Reshaping a nanobody against a DUF24 family regulator

A glutamate on one helix of the target meets a cluster of nanobody serines, each modelled as hydrogen bonding to it. The target is a DUF24 family transcriptional regulator from Lactobacillaceae, related to the MarR and PadR families.

Target sequence: MVSAYNCDSGCPVQNTLQFISGKWKSVILYHIFKNNVLRFSELQAKLPYVSKRMLAKQLSELETDGIVAKRVYPVIPVKTEYRMTTFGESLRPVIKAIEQWGSEHTDEIGVLANTQIQENH

Starting nanobody: QVQLVESGGGLVRPGGSLRLSCAASGSISSFSSMGWYRQAPGKQRELVARIGSGGTTRYADSVKGRFTISRDNAKNAVYLQMNSLKPEDTAVYYCNALDSYGWPGEYWGQGTQVTVSS

Predicted starting complex, target first:
Amino acid sequence: MVSAYNCDSGCPVQNTLQFISGKWKSVILYHIFKNNVLRFSELQAKLPYVSKRMLAKQLSELETDGIVAKRVYPVIPVKTEYRMTTFGESLRPVIKAIEQWGSEHTDEIGVLANTQIQENH
Amino acid sequence: QVQLVESGGGLVRPGGSLRLSCAASGSISSFSSMGWYRQAPGKQRELVARIGSGGTTRYADSVKGRFTISRDNAKNAVYLQMNSLKPEDTAVYYCNALDSYGWPGEYWGQGTQVTVSS
């Protein structure tokens, strides 16, 4: 769908999407919201189809944007945990709406997703 | 309690440079992301730059190529090198840091004035 906005950087929809429109950002946030705190390895296990490099990149961008907070424990092997910030918690209704719409349209999405999943698994 | 203290503001001519510093006082283990915001008179506060704990950065379009954010994790400090300053960069600059675990986990400095004028 093409946006009809004629604004430079002030469009509320465009500005919001910059925080969640990375390839996996919304799915990462969904899992953190469900689990409160997740280690990198736990996120990887929930997203096995995402490369470690891509997951790390998406998380680093979310951290830089102040959406998630990262804590690194000085242990071997290194333990890294992610949780939502106060700002990131404000996205909970948005992610919940995405989940709810998907759940309400499972049959329609399932037909389209099965076509794509066969190519990506 | 943690306080963020900015320094390095001042008056500079167009085309000049300034380096802002922000350091945490008090007892804290670490910050996740840190950044700089600015507010000109009569305007809303806006993002200037942010930096994650691993060094990933984000800049406002208006400052890209002119400003550089950096941090020293051991000191819980963040810096903003501002080059090629323009009159429109005139504002109070605020340091921001997000605690890794605290709630509310956000800290703000009191601000430092930057004035770019001929």
């Amino acid at each position: 769908m093409v946006s009809a906005y004629n604004c430079d950087s002030g469009c509320p929809v465009q500005n919001t999407l910059q925080f969640i429109s990375g390839k996996w950002k919304s799915v990462i946030l969904y899992h953190i919201f469900k689990n409160n705190v997740l280690r990198f390895s736990e996120l990887q296990a929930k997203l096995p189809y995402v490369s470690k490099r891509m997951l790390a990149k998406q998380l680093s961008e979310l951290e830089t944007d102040g959406i998630v907070a990262k804590r690194v424990y000085p242990v071997i092997p290194v333990k890294t945990e992610y949780r939502m910030t106060t700002f990131g918690e404000s996205l909970r209704p948005v992610i919940k709406a995405i989940e709810q719409w998907g759940s309400e349209h499972t049959d329609e999405i399932g037909v389209l997703a099965n076509t794509q999943i066969q190519e990506n698994h | 309690q943690v306080q963020l203290v900015e320094s390095g503001g001042g008056l500079v001519r167009p085309g000049g440079s300034l380096r802002l510093s922000c350091a945490a006082s008090g007892s804290i283990s670490s910050f996740s992301s840190m950044g700089w915001y600015r507010q000109a008179p009569g305007k809303q506060r806006e993002l200037v730059a942010r930096i994650g704990s691993g060094g990933t950065t984000r800049y406002a379009d208006s400052v890209k190529g002119r400003f550089t954010i950096s941090r020293d994790n051991a000191k819980n400090a963040v810096y903003l090198q501002m080059n090629s300053l323009k009159p429109e960069d005139t504002a109070v600059y605020y340091c921001n840091a997000l605690d890794s675990y605290g709630w509310p986990g956000e800290y703000w400095g009191q601000g430092t004035q930057v004035t770019v004028s001929s």

Every structure and binding change here is computed, not measured. Numbering runs sequentially along each chain and follows no antibody scheme.

That glutamate is the target's E63, and its partners are binder S32 and S33 in CDR1 and S53 in CDR2. CDR2 also meets target T64 and D65, while CDR3 reaches the strands carrying target R71 and R83. Each design makes replacements in the reference, the best binder so far, which is initially the starting nanobody.

Design 1. Is S53Y/D99F expected to raise or lower affinity? Prediction: neither, so the reference stays. Binder S53 hydrogen bonds to target E63 and K70, whereas tyrosine finds no steady partner. Position 99 in CDR3 only grazes the target before and after. The nanobody shifts, bringing its Y37 and L47 against target F87 and F19, which may offset the lost bonds.

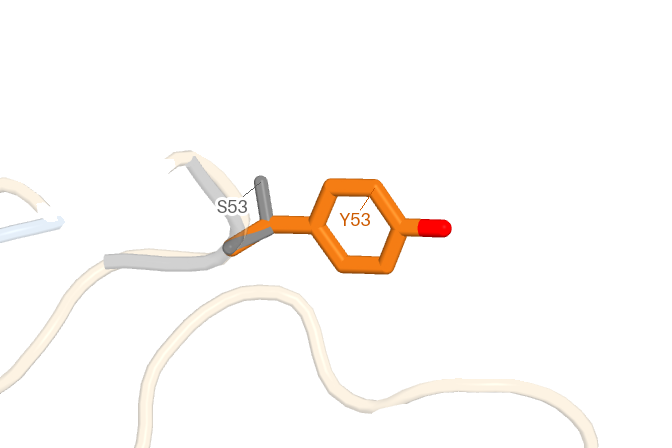
S53Y, with the old binder laid onto the new pose, the old side chain gray and the new one orange; target residues, blue in close-ups, are too distant to appear here. Dashes in these pictures mark polar contacts in a single prediction; the text counts only contacts that most of the models share.

Design 2. Would ordering S33D/S53Q give me a better binder? Prediction: no, a far worse one. Both reference serines hydrogen bond to target E63, and the variant cannot be placed reliably. An aspartate beside that glutamate plausibly brings repulsion, though the longer glutamine could also be responsible.

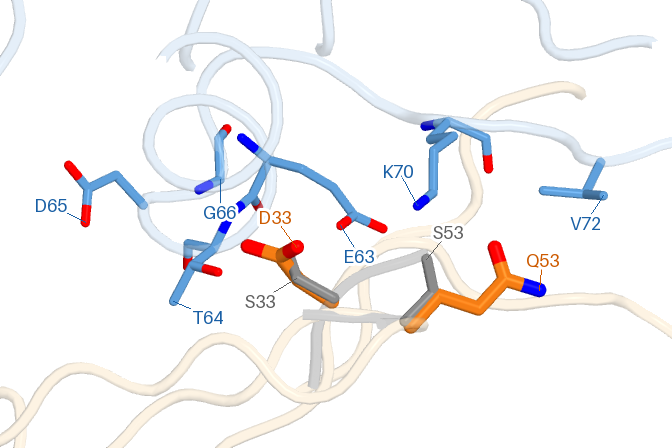
S33D/S53Q laid onto the reference pose, near target E63, T64 and K70.

Design 3. What happens to binding when the nanobody carries G52D/G54D? Prediction: it probably deteriorates sharply. These CDR2 glycines skim target E63, with G52 also near target T64. No convincing complex emerges with the aspartates, perhaps because they add bulk and negative charge beside an acidic helix.

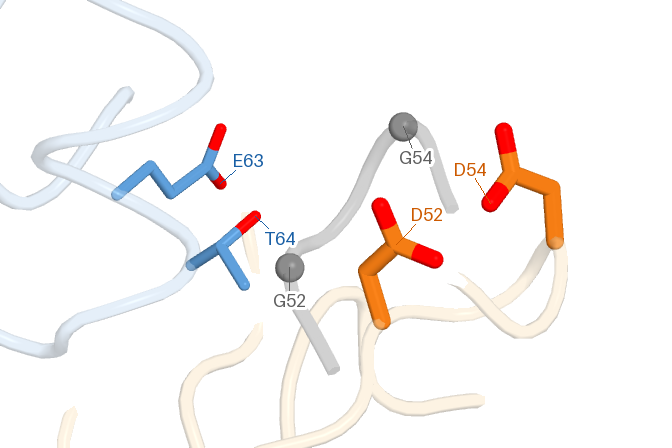
G52D/G54D beside target E63 and T64.

Design 4. What if we go with G52D/L98I? Prediction: binding gets much weaker. Binder L98, in CDR3, rests against target G66 and T85, but the variant has no dependable placement. G52D is again a suspect, although isoleucine branches closer to the backbone than leucine and may also fit poorly.

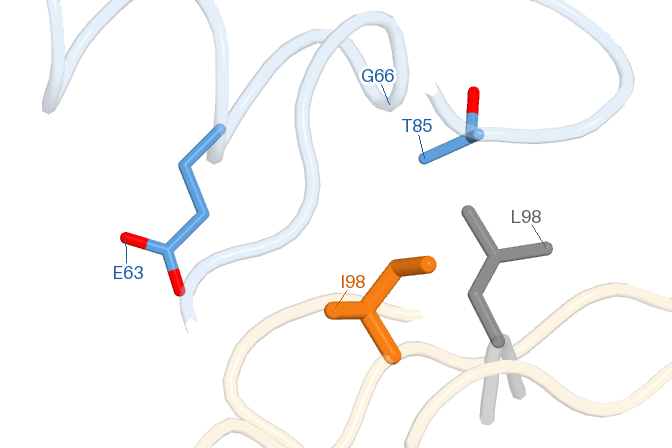
L98I with target E63, G66 and T85.

Design 5. Should S32H/I51M enhance or reduce affinity? Prediction: reduce it. Binder S32 hydrogen bonds to target E63 and the K70 backbone and touches A69. Histidine merely brushes E63, and the nanobody sits differently. Position 51 in CDR2 has little contact either way, so losing the serine seems the likelier cause.

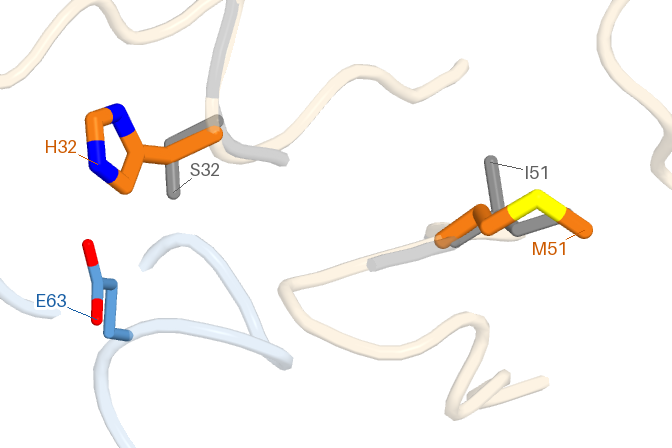
S32H/I51M near target E63, with the old binder laid onto the new pose.

Design 6. Would R50E/Y101Q be an upgrade on the reference? Prediction: no, a much worse binder. In CDR2, R50 bonds to the target's T64 backbone and lies against D65, which a glutamate would probably repel. In CDR3, glutamine removes the tyrosine that hydrogen bonds to target R71, Y73 and E81. The variant's placement is uncertain, and either loss could matter.

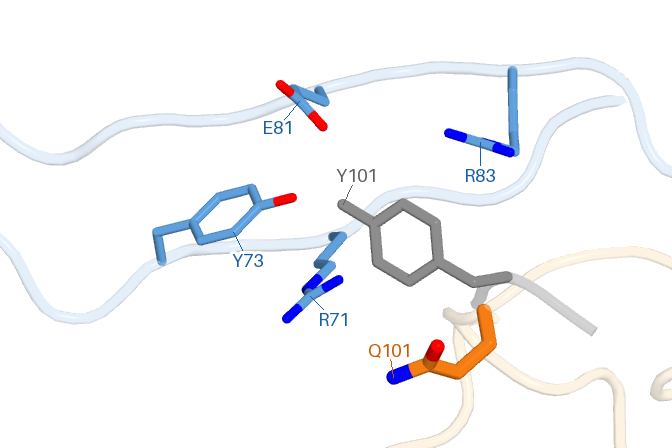
Y101Q laid onto the reference pose, with target R71, Y73, E81 and R83.

Design 7. How does binding respond when the nanobody carries T56Y/S100F? Prediction: it probably improves greatly, and this becomes the reference. Binder S100 offers only a bond to the target's K70 backbone. F100 nestles against target A69, K70, R71, E81, Y82 and R83, and its backbone bonds to R83. Long charged side chains have hydrocarbon stems, which may suit the ring. In CDR2, Y56 trades a bond to target S60 for contact with E61 while still holding T64. Binder G52 and P104 also gain backbone bonds to target T64 and T86. The credit cannot be divided between the replacements.

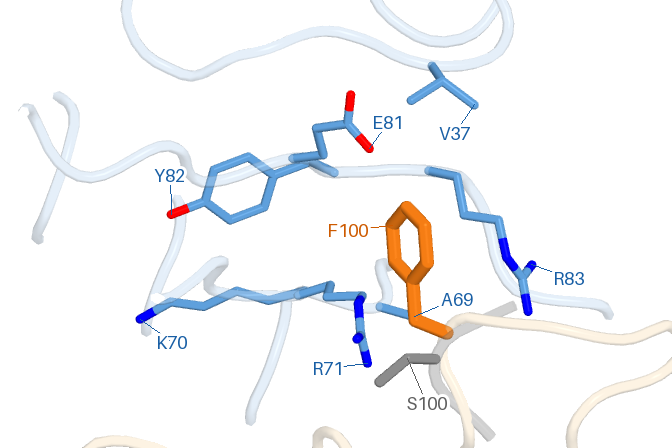
S100F among target A69, K70, R71, E81, Y82 and R83.

Design 8. What happens if we choose R50K/P104F? Prediction: binding gets far weaker. Binder R50 engages target T64 and D65, and the backbone of P104, in CDR3, bonds to target T86. The variant finds no trustworthy arrangement. Lysine keeps the charge but may lack arginine's reach, while losing proline may loosen the loop.

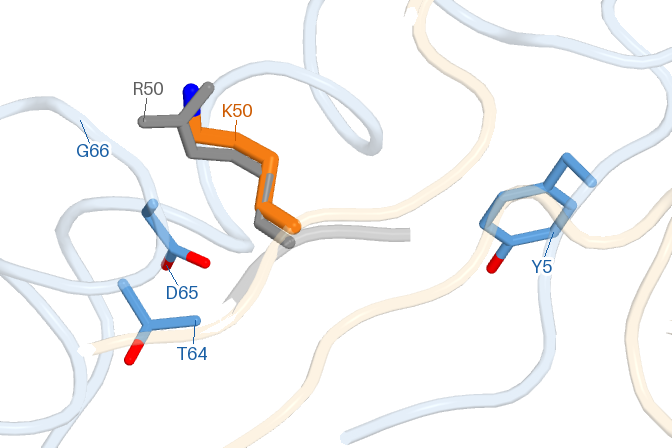
R50K with target Y5, T64, D65 and G66.

Design 9. Is F100S/Y101D expected to strengthen or weaken binding? Prediction: neither, so the reference is unchanged. Serine keeps only target R71 from the ring's broad footprint. Binder D101 exchanges tyrosine's hydrogen bonds to target R71 and Y73 for a salt bridge with R71 and a backbone bond to R83. A gain at 101 may be cancelling a loss at 100.

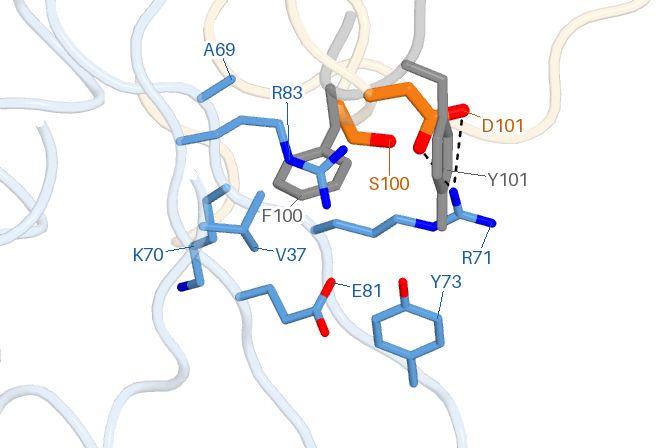
F100S/Y101D with target K70, R71, Y73, E81 and R83.

Design 10. Would ordering S32Y/F100E get me a better binder? Prediction: no, a far poorer one. Binder Y32 keeps the bond to target K70 but loses E63 and A69. Binder E100 gives up most of the ring's contacts for a salt bridge with target K70 and a backbone bond with V72. The nanobody shifts, and its G52 lets go of target T64. The new interactions apparently cannot repay those losses.

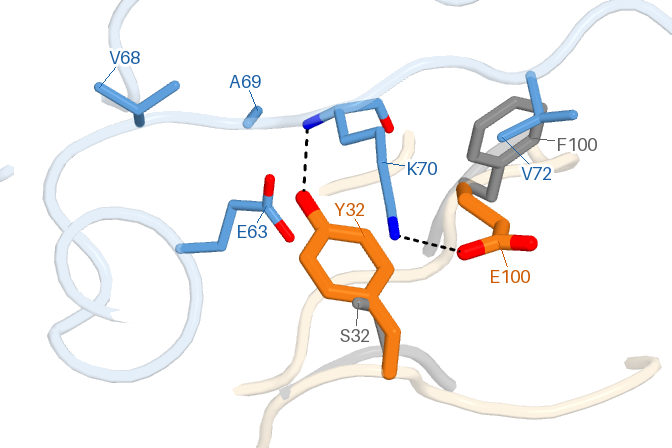
S32Y/F100E near target E63, K70 and V72, with the old binder laid onto the new pose.

Design 11. What becomes of binding with S33A/R58H? Prediction: it probably deteriorates badly. Alanine lacks a hydroxyl, and the bond to the target's E63 backbone disappears. In CDR2, R58 forms a salt bridge with target D65, which the shorter, mostly neutral histidine scarcely reaches. Binder R50 loses its D65 contact too. Either replacement could explain the drop.

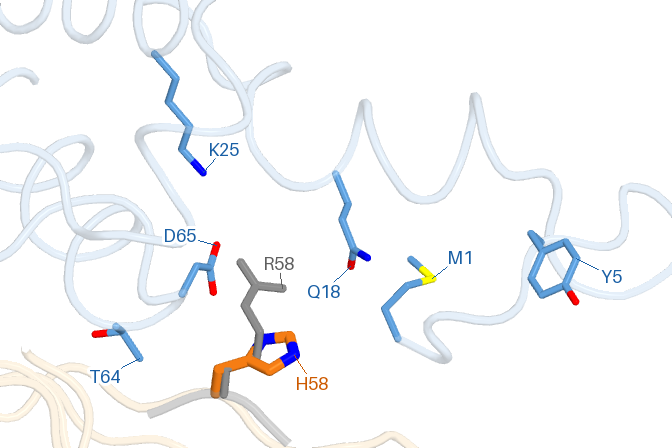
R58H with target Q18, K25, T64 and D65.

Design 12. What if we go with S33I/G54E? Prediction: binding gets much weaker. Isoleucine puts a branched hydrocarbon where binder S33 bonds to target E63, and glutamate adds negative charge nearby. Crowding and repulsion are reasonable guesses, but there is no reliable complex to inspect.

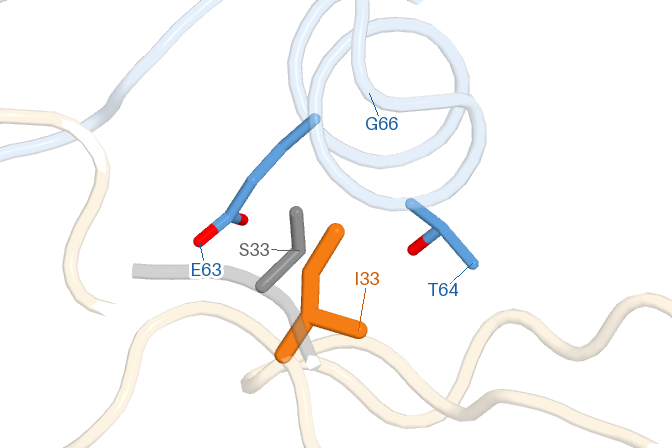
S33I beside target E63, T64 and G66.

Design 13. Should Y56T/Y101D raise or lower affinity? Prediction: raise it, making this the reference. The restored binder T56 gives up target E61, regains its hydrogen bond to S60 and keeps T64. Binder D101 replaces tyrosine's hydrogen bonds with a salt bridge to target R71, this time with binder F100 retained. A useful charge pair would also fit design 9, although neither design tests Y101D alone.

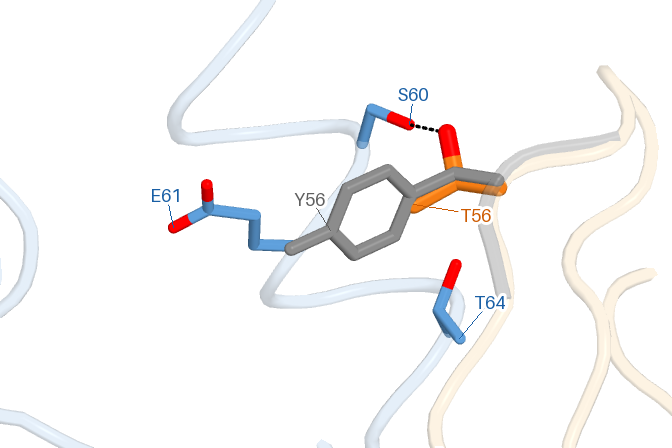
Y56T with target S60, E61 and T64.

Design 14. Would S30G/L98R give me a better binder than I have now? Prediction: no, a far worse one. Binder S30, in CDR1, has no lasting target contact, while L98 lies against target G66 and T85. The variant cannot be positioned with confidence. Arginine may be too long and polar for leucine's place, though glycine could also loosen CDR1.

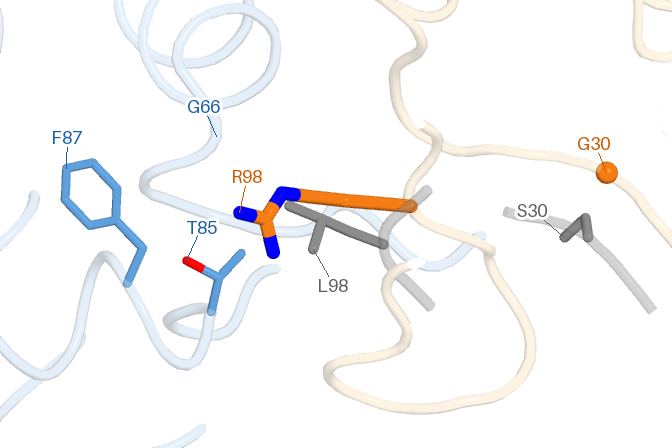
S30G/L98R with target G66, T85 and F87.

Design 15. What happens to binding when the nanobody carries L98R/G102S? Prediction: it probably deteriorates steeply. Binder R98 still touches target G66 and T85, and S102 in CDR3 gains a backbone bond to target R83, which glycine only skims. However, the nanobody shifts and its S32 loses target E63, A69 and K70. Both L98R designs fare badly, which casts suspicion on the arginine without isolating it.

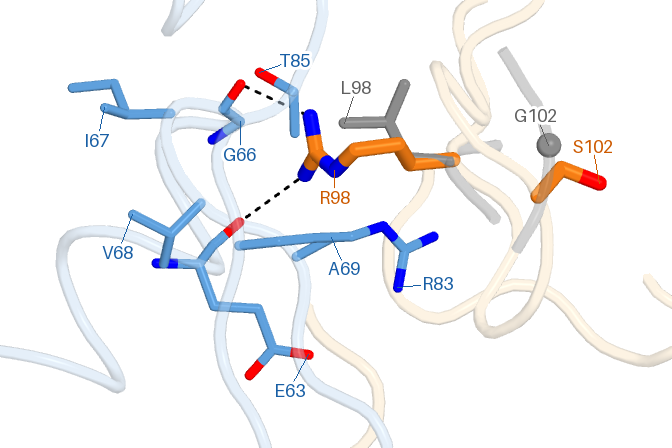
L98R/G102S with target E63, G66, A69, R83 and T85.

Design 16. What happens if we pick S33D/F100W? Prediction: binding gets far weaker. Aspartate again replaces the serine bonded to target E63, and tryptophan may be too large for phenylalanine's seat on the target's strands. With no credible placement, and S33D already suspect, this says little about tryptophan alone.

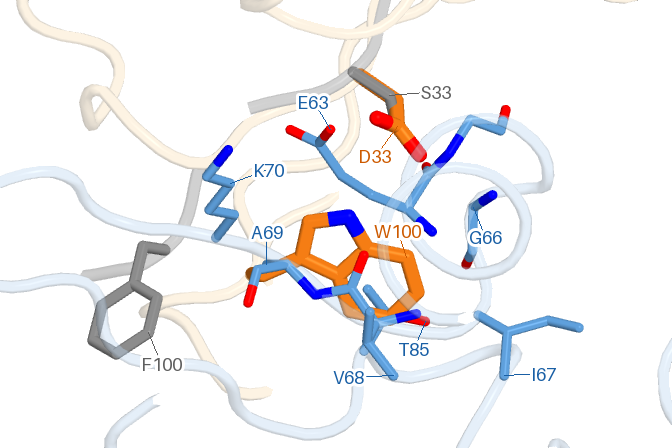
S33D/F100W laid onto the reference pose, near target E63, T64, A69 and K70.

Design 17. Is G54P/P104L expected to enhance or reduce affinity? Prediction: reduce it greatly. Proline restricts the backbone where binder G54 passes target E63, while leucine frees it where binder P104 bonds to target T86. Either could reshape a loop, but the variant's position is too uncertain for contacts to explain the result.

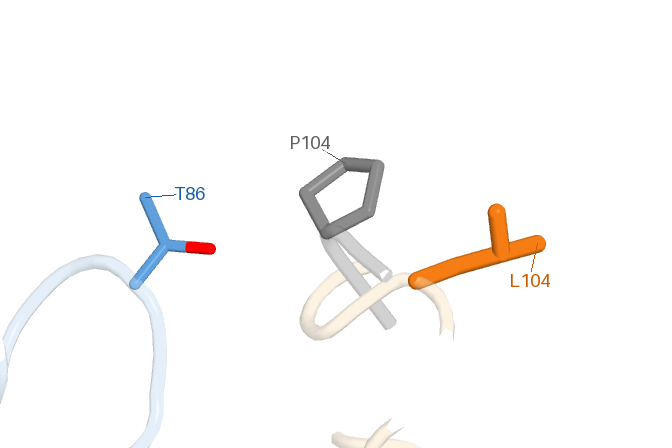
P104L laid onto the reference pose, beside target T86.

The best overall is design 13, predicted to bind far better than the start, with moderate confidence in its modelled interface. Because position 56 returns to threonine, its net change is just S100F/Y101D.

Final nanobody: QVQLVESGGGLVRPGGSLRLSCAASGSISSFSSMGWYRQAPGKQRELVARIGSGGTTRYADSVKGRFTISRDNAKNAVYLQMNSLKPEDTAVYYCNALDFDGWPGEYWGQGTQVTVSS

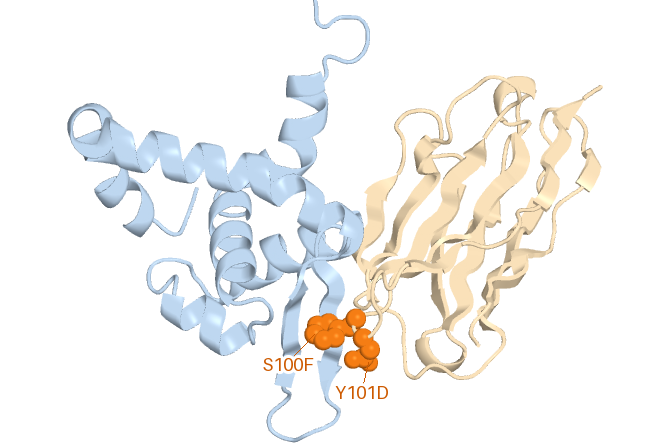
The final complex, with the target pale blue, the binder pale orange and the side chains changed by S100F/Y101D as orange spheres.

On the target's strands, the predictions favor phenylalanine at binder position 100, lying across the stretch from A69 to R71 and from E81 to R83, with aspartate at 101 facing target R71. Nearby, they favor keeping binder L98 against target G66 and T85, and P104 at target T86. Binder W103 also touches target R83 and T85, but is never varied.

Along the target's acidic helix, the predictions favor small side chains and hydrogen bonds: binder serines 32, 33 and 53 around E63, glycines at 52 and 54, and threonine at 56, where tyrosine also appears tolerated. Binder arginines 50 and 58 supply reach and positive charge near target T64 and D65.

They disfavor acids facing that helix, extra bulk at binder positions 32, 33, 52 and 54, and arginine at 98. Since every replacement arrives with a partner, these preferences for single positions remain inferences.